# Designing a Minibinder Against a DUF5615 Family PIN-like Protein

The target is a DUF5615 family PIN-like protein from the Terrabacteria group.

Target sequence: MRLLLDQNLSRHLVRQLAVEFPGSEHVTGVDLDTATDVEIWEYAADQGLVIVSKDSDFRQLAFLNGPPPKVVGAPDVRVGLISG

Starting binder sequence: EKKERIKELAKRFRKLIKEAVELAREFEKSKSLSPDAFMLDLLSIIRRLLPGVDEEEFEERFEEVYSEYDYLALSIWAITWAATVFEELIEELQ

Folding the sequences together gives this model.
Amino acid sequence: MRLLLDQNLSRHLVRQLAVEFPGSEHVTGVDLDTATDVEIWEYAADQGLVIVSKDSDFRQLAFLNGPPPKVVGAPDVRVGLISG
Amino acid sequence: EKKERIKELAKRFRKLIKEAVELAREFEKSKSLSPDAFMLDLLSIIRRLLPGVDEEEFEERFEEVYSEYDYLALSIWAITWAATVFEELIEELQ
Repeated sequence: MRLLLDQNLSRHLVRQLAVEFPGSEHVTGVDLDTATDVEIWEYAADQGLVIVSKDSDFRQLAFLNGPPPKVVGAPDVRVGLISG
Repeated sequence: EKKERIKELAKRFRKLIKEAVELAREFEKSKSLSPDAFMLDLLSIIRRLLPGVDEEEFEERFEEVYSEYDYLALSIWAITWAATVFEELIEELQ
């Protein structure tokens, strides 16, 4: 399984994930950091990547077009600086 | 010192990723285990390695997604959630 992380997730995260998922990429590493959601979708389908993003628009694309690619919708969780 | 604290957090996050992926691969092989057991084991990993996560919110969000994802996708989902905590902690130390 190879992942494609959207720009709302860090490049550091993709490097850590690539240990467990070799060949995973971040959109900035494949010149997609300014690409539209449709362009990212089509790249992931061509390359056999699973999209990982906080953006719900990829789940809408998956509904309309059907897989591939598979999409994992990362939660946008608000975590305070310090929890007591 | 701040650099030592950052290294420690990075080690914890790497362990979290490894353990969450290994857990998913074990559950995929078993097929006999439940999503509730998986969620509890994931949460135990996160609690141990990145304490301070809102566990009630994790449980609510897990319940919303578990039927859409296989176990490996659920681990990736949980890792991205934990990554937000990790990145905030690193930013505060810099």

Every structure and every effect described here is computed by a structure prediction model, and no experiment has confirmed any of them.

## 1. W81F and E92R

Both mutations fall in helix 4 of the binder. The design is predicted to bind better than the start and becomes the running best. Binder W81 lies against target P75; F81 keeps that contact and adds V77. E92 only grazes target L81, and R92 finds no steady partner. Elsewhere, binder K18 now packs against E20, and R61 hydrogen-bonds to the backbone of D76. Phenylalanine is smaller than tryptophan but still aromatic and nonpolar, which probably suits this patch, though the two mutations are not tested apart.

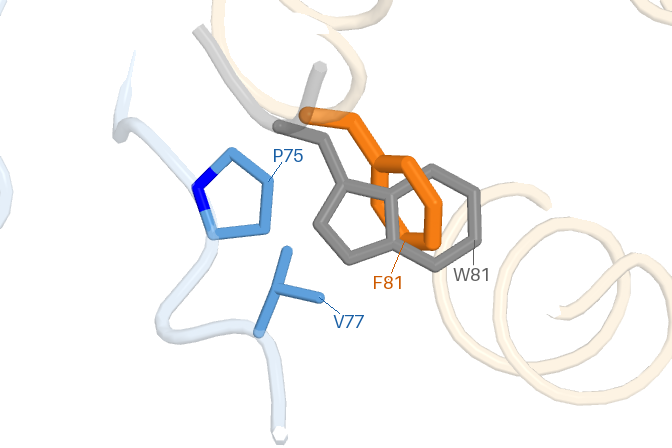
Close-up of W81F beside target residues P75 and V77, with the old side chain in gray, the new one in orange and the target in blue. These views use one predicted model apiece and draw its polar contacts as dashes; a bond that most other predictions lack is treated as absent in the text.

## 2. E57P, R61I, I76L and E88A

This design changes two helix 3 positions, 57 and 61, and two in helix 4. It is predicted to bind worse, so the running best stays. Binder I76 sits among target L3, F21, V52 and V72; L76 gives up F21 and gains L17. R61 trades its hydrogen bond to the D76 backbone for packing on P75. E88 rests on V79, a contact that alanine is probably too short to keep. Position 57 touches the target only lightly either way, and K18 loses E20. The four effects cannot be separated.

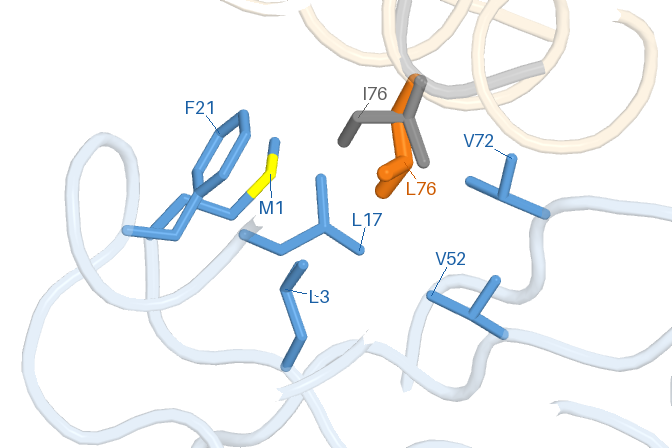
Close-up of I76L among target residues M1, L3, L17, F21, V52 and V72.

## 3. I17L, E57S, E68I and E88T

Here one mutation is in helix 1, two are in helix 3 and one is in helix 4. The design is predicted to bind far worse and is not carried forward. At position 17, leucine keeps all of isoleucine's contacts with target Q16, L17 and E20. The clearer losses are at binder E68, whose salt bridge with R59 disappears, and at E88, which leaves V79 for a light touch on I82. Isoleucine has no charge with which to hold R59, but whether that drives the result is unclear with four mutations together.

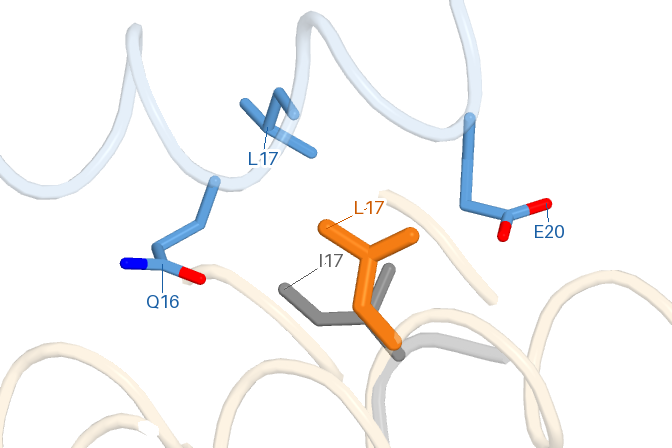
Close-up of I17L beside target residues Q16, L17 and E20.

## 4. G52Y and F81M

G52 is in a binder loop and F81 is in helix 4. With both changed, the design is predicted to bind far worse, and the running best is kept. M81 still packs on target P75 and V77, while Y52 gains a backbone-to-backbone hydrogen bond with G80. There are other gains, including binder R25 bonding to the E20 backbone, but I17 and K18 both lose E20, and R61 loses D76. These contacts do not account for so large a drop. One possibility is that a bulky tyrosine crowds a loop where glycine has no side chain.

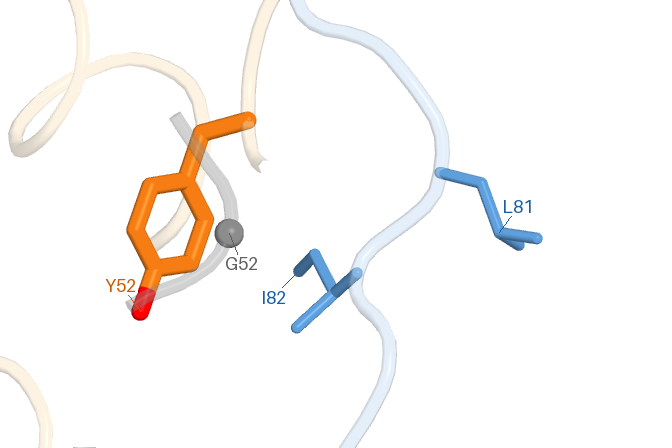
Close-up of G52Y near target residues L81 and I82.

## 5. A10L, I17L, F81M and E88R

Two mutations are in helix 1 and two in helix 4. The design is predicted to bind worse than the running best, which stays in place. L10 packs on target H12, where A10 only grazed Q16, and L17 again matches the contacts of I17. M81 keeps V77 but exchanges P75 for A74, and R88 loses V79. Binder Y69 moves its hydrogen bond from the G73 backbone to that of V71, while K18 and R61 lose their contacts. With gains and losses so mixed, the contacts single out no cause.

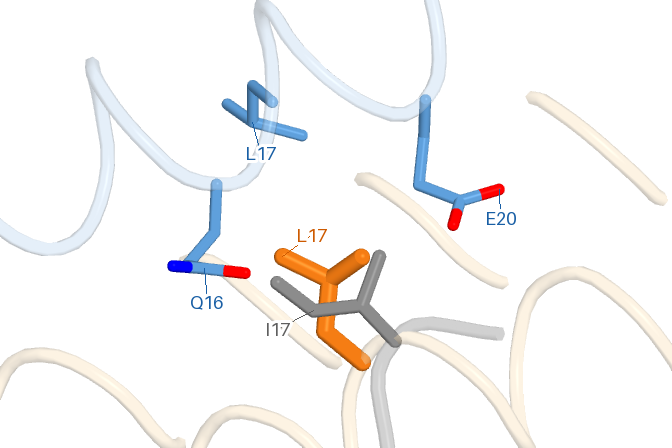
Close-up of I17L beside target residues Q16, L17 and E20.

## 6. F13L, R61K, E63K and F81W

This design returns tryptophan to position 81 and changes three other positions. It is predicted to bind about as well as the running best, so it is not adopted. Binder F13 packs on target L13 and Q16; leucine keeps only Q16. K61 merely brushes D76, without the hydrogen bond R61 makes, and position 63 has no steady contact before or after. W81 holds both P75 and V77, as F81 does. Both side chains are aromatic and nonpolar, which may be why either serves here.

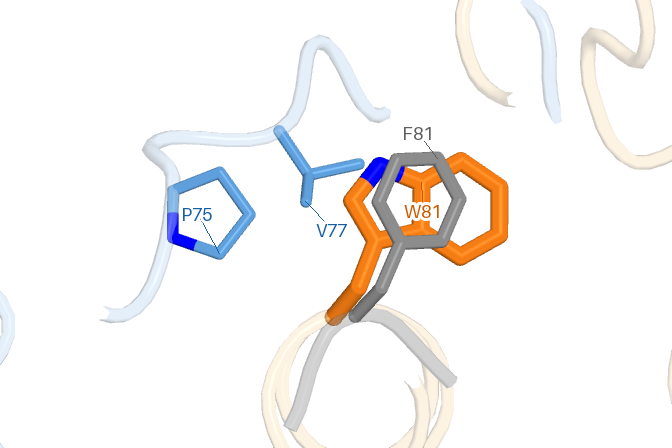
Close-up of F81W against target residues P75 and V77.

## 7. F13Y, Y69L, E87I and E88A

The mutations touch helix 1, the loop before helix 4, and helix 4 itself. The design is predicted to bind worse and is set aside. In the running best, binder Y69 packs on target V72 and hydrogen-bonds to the G73 backbone; L69 only brushes V71, as its side chain has no polar group to make that bond. Y13 and A88 find no steady contact, while I87 exchanges a hydrogen bond to S10 for packing on H12 and L13. The whole binder also shifts, so the loss cannot be pinned on one position.

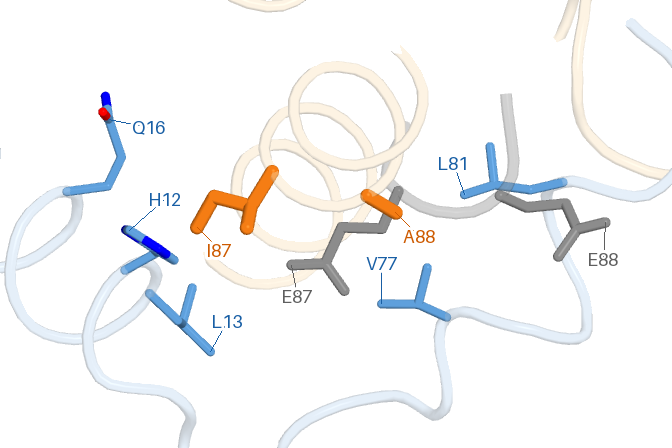
Close-up of E87I and E88A near target residues H12, L13, Q16, V77 and L81, with the old binder laid onto the new pose.

## 8. R25Q and I76R

One mutation is in helix 1 and the other in helix 4. The design is predicted to bind far worse, and the running best is unchanged. Binder R25 touches target E20 only lightly, whereas I76 is surrounded by nonpolar L3, F21, V52 and V72. The model no longer places the binder with confidence, so the new contacts cannot be read. A charged arginine is probably a poor match for that nonpolar pocket, although R25Q changes alongside it.

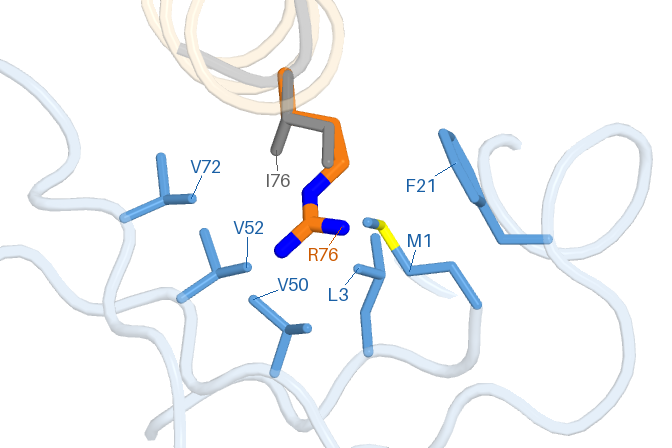
Close-up of I76R near target residues M1, L3, F21, V50, V52 and V72, with the variant laid onto the earlier design's pose.

## 9. T80M and A83W

Both mutations put larger side chains on helix 4. The design is predicted to bind about as well as the running best and is not carried forward. Binder T80 packs on target A74 alone; M80 reaches L9, L13, V52, A74 and P75. W83 adds S10 and H12 to the L13 contact that A83 already has. In the binder loop, G52 and D54 gain backbone hydrogen bonds with I82 and G80, while E87 loses S10. The contacts do not show why so much extra packing brings no predicted gain.

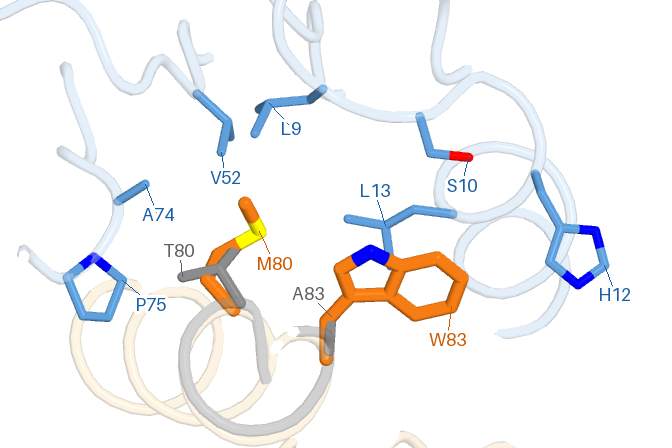
Close-up of T80M and A83W among target residues L9, S10, H12, L13, V52, A74 and P75.

## 10. L72A and E88Q

Again both positions are in helix 4. The design is predicted to bind on a par with the running best, which remains the reference. Binder L72 packs on target M1 and F21, but A72 only brushes M1. Q88 exchanges the packing on V79 for packing on L81 and hydrogen bonds to the backbones of V79 and L81. The loop gains the same G52 and D54 contacts as in the previous design, and E87 again loses S10. The new polar contacts of Q88 may offset what the short alanine gives up.

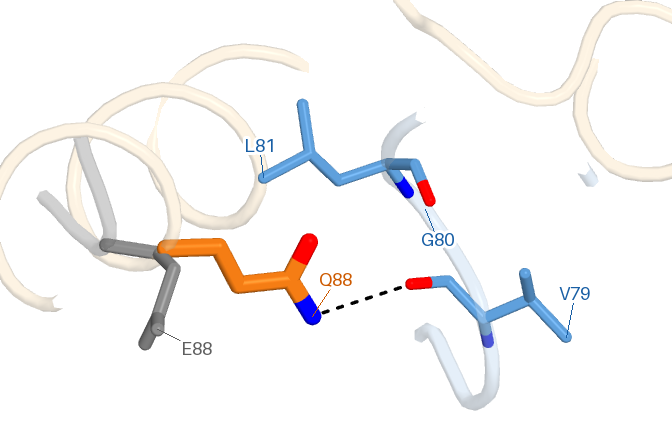
Close-up of E88Q near target residues V79, G80 and L81.

## 11. R61Q, E68L, T84S and F86L

Two mutations are in helix 3 and two in helix 4. This design is predicted to bind far worse and is dropped. In the running best, binder R61 hydrogen-bonds to the D76 backbone, E68 forms a salt bridge with target R59, T84 packs on V77, and F86 grazes Q16. The model has no confident placement for the new binder, so there are no reliable new contacts to compare, and none of the four mutations can be blamed.

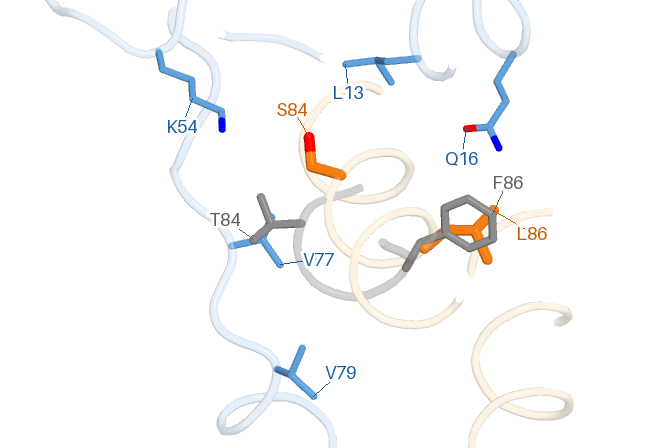
Close-up of T84S and F86L near target residues L13, Q16, K54, V77 and V79.

## 12. E57S, E68Y, Y69K and E88R

This design moves a tyrosine from position 69 to position 68 and changes two glutamates. It is predicted to bind worse, and the running best stands. Binder Y68 takes over the packing on target V72 and the hydrogen bond to the G73 backbone, but the salt bridge from E68 to R59 is lost and K69 has no steady contact. S57 has none either. R88 gives up V79 and lightly touches R78; two positive charges so close are probably unfavorable. K18 and R61 also lose their contacts.

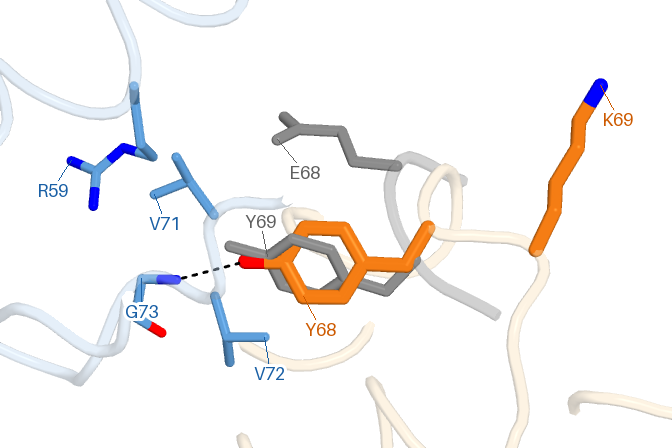
Close-up of E68Y and Y69K near target residues R59, V71, V72 and G73.

## 13. A10N, L72M, A73E and F86L

One mutation is in helix 1 and three are in helix 4. The design is predicted to bind better and becomes the new running best. Binder N10 hydrogen-bonds to target H12, and M72 keeps L72's packing on M1 and F21. E73 forms a salt bridge with K70 and packs on V72, which A73 barely reached; the pairing of opposite charges plausibly helps. L86 loses only a slight touch on Q16. D54 now packs on G80 and L81, while E87 loses its bond to S10. No single mutation can claim the gain.

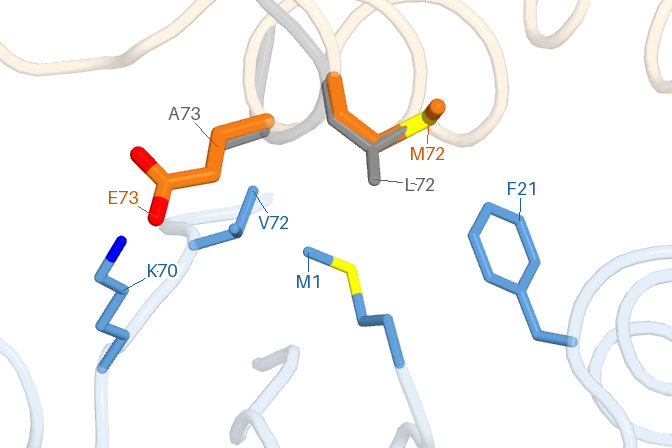
Close-up of L72M and A73E near target residues M1, F21, K70 and V72.

## 14. F13W, R61K, V85I and E88M

Starting from the new running best, this design changes helices 1, 3 and 4. It is predicted to bind far worse and is not kept. Binder W13 holds target L13 and Q16 and even adds a hydrogen bond to Q16, and K61 bonds to the D76 backbone. I85 leaves G80 and L81 for I82, M88 swaps L81 for I82, and D54 loses G80. The contacts hardly explain a large loss; the bulkier side chains at 13 and 85 may fit too tightly.

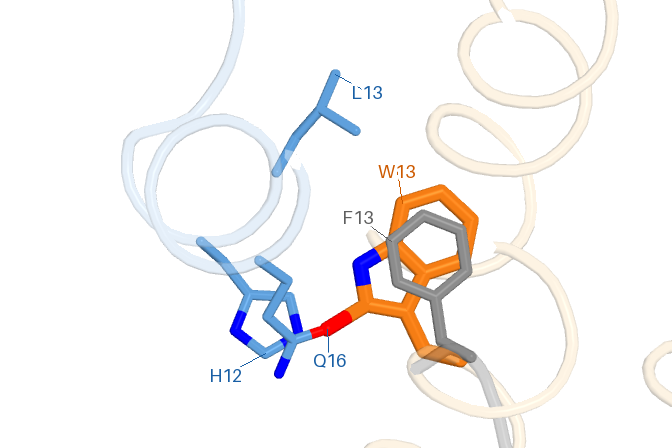
Close-up of F13W near target residues H12, L13 and Q16.

## 15. G52E, M72L, A83P and V85S

One loop position and three in helix 4 change. The design is predicted to bind far worse, leaving the running best in place. L72 packs on target M1 and F21 just as M72 does. The other three positions lose their contacts: G52 its backbone hydrogen bond with I82, A83 its packing on L13, and V85 its packing on G80 and L81. The binder also shifts its pose. Proline tends to disrupt a helix, so A83P is a likely contributor, but it is not isolated.

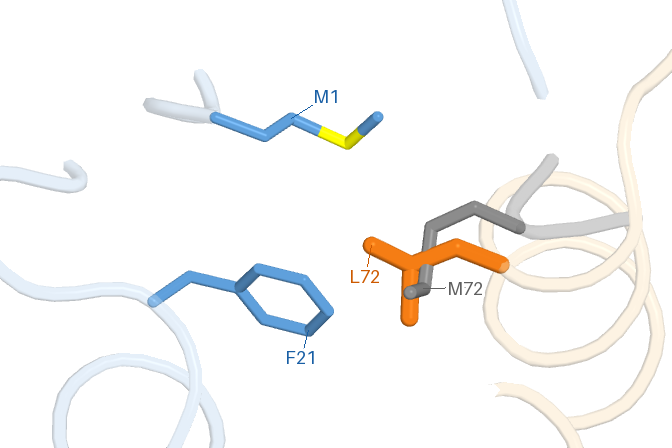
Close-up of M72L beside target residues M1 and F21.

## 16. Y69Q, E87L, E88D and R92I

The loop tyrosine and three helix 4 residues are replaced. The design is predicted to bind far worse, and the running best carries on. Binder Q69 only grazes target V71, V72 and G73, losing both the packing on V72 and the hydrogen bond to the G73 backbone. Glutamine lacks the aromatic ring, which probably leaves V72 less well covered. D88 still packs on L81, but I92 touches it only lightly where R92 packs, and D54 and V85 lose it altogether.

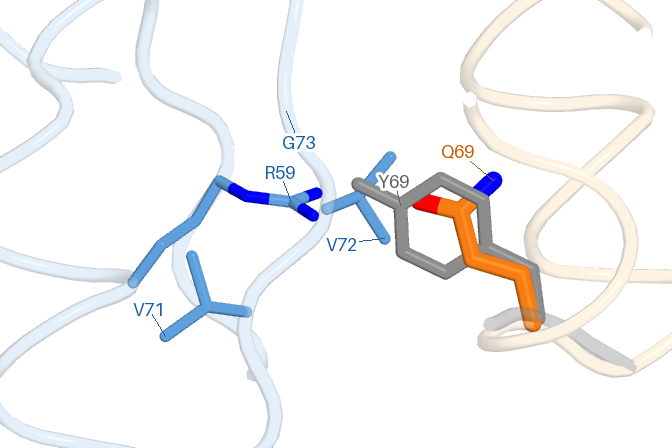
Close-up of Y69Q near target residues R59, V71, V72 and G73.

## 17. I17V, D54M, D70R and E73D

These mutations are spread over helix 1, two loops and helix 4. The design is predicted to bind far worse and goes no further. Binder D70 and E73 both form salt bridges with target K70, and both are lost: R70 finds no steady contact, and D73 keeps only V72. Arginine and lysine carry the same charge, so R70 probably suits this spot badly. V17 keeps E20 but drops Q16 and L17, while M54 trades contacts with G80 for ones with L81 and S83.

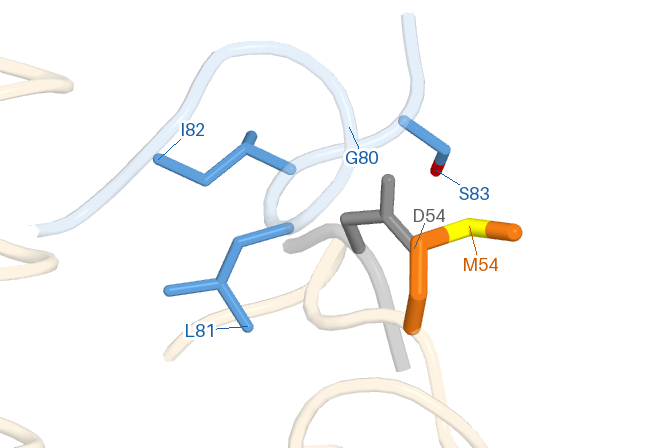
Close-up of D54M near target residues G80, L81, I82 and S83.

## 18. V53A, D54N, E68M and T80M

Two loop positions, one in helix 3 and one in helix 4 change. The design is predicted to bind better and replaces the running best. The backbone of binder A53 hydrogen-bonds to target S83. N54 bonds to the G80 backbone through its side chain and to L81 backbone to backbone, and it packs on G80, L81 and I82. M80 adds L13 and V52 to A74, probably because it is longer than threonine. M68 gives up the salt bridge with R59, while E88 gains one with R78. The share of each mutation is unknown.

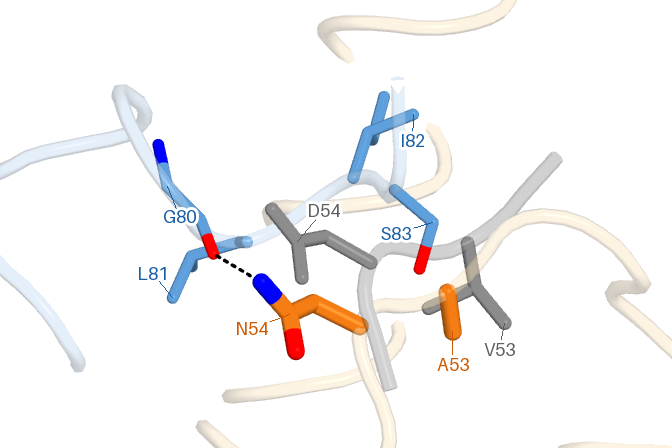
Close-up of D54N and V53A near target residues G80, L81, I82 and S83.

## The final design

This last design is the overall best, and it is predicted to bind far better than the start.

Final binder sequence: EKKERIKELNKRFRKLIKEAVELAREFEKSKSLSPDAFMLDLLSIIRRLLPGANEEEFEERFEEVYSMYDYMELSIWAIMFAATVLEELIERLQ

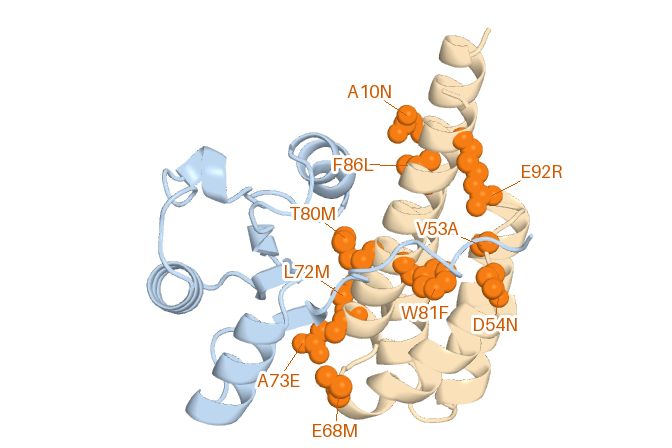
The whole final complex, with the target in pale blue, the binder in pale orange and the side chains that differ from the start as orange spheres.

## What this target wants from a binder

The predictions favor a nonpolar core on helix 4. Position 76 wants isoleucine against target M1, F21 and V72; leucine and especially arginine appear in weaker designs. Position 72 accepts leucine or methionine, and even alanine costs little in its one trial. Position 81 favors an aromatic ring, phenylalanine or tryptophan, over methionine. Methionine at 80 is neutral in one design and part of a gain in another. Position 83 tolerates alanine or tryptophan, but proline is best avoided.

Around the core, polar groups matter. Y69 should stay: leucine, lysine and glutamine all come with predicted losses. Target K70 calls for negative charge, supplied by D70 and E73. Near target R78, glutamate at 88 looks sound and glutamine neutral, while arginine is a risk. The salt bridge from E68 to R59 seems dispensable, since the best design lacks it.

On helix 1, position 13 favors phenylalanine, with leucine about equal in one mixed design and tyrosine or tryptophan found in weaker ones. I17 is best left alone. In the loop facing target G80 to S83, the predictions favor a small G52 and A53 followed by N54, and they disfavor tyrosine or glutamate at 52. Most of these mutations were tried in company, so each preference is a lead to test singly, not a settled rule.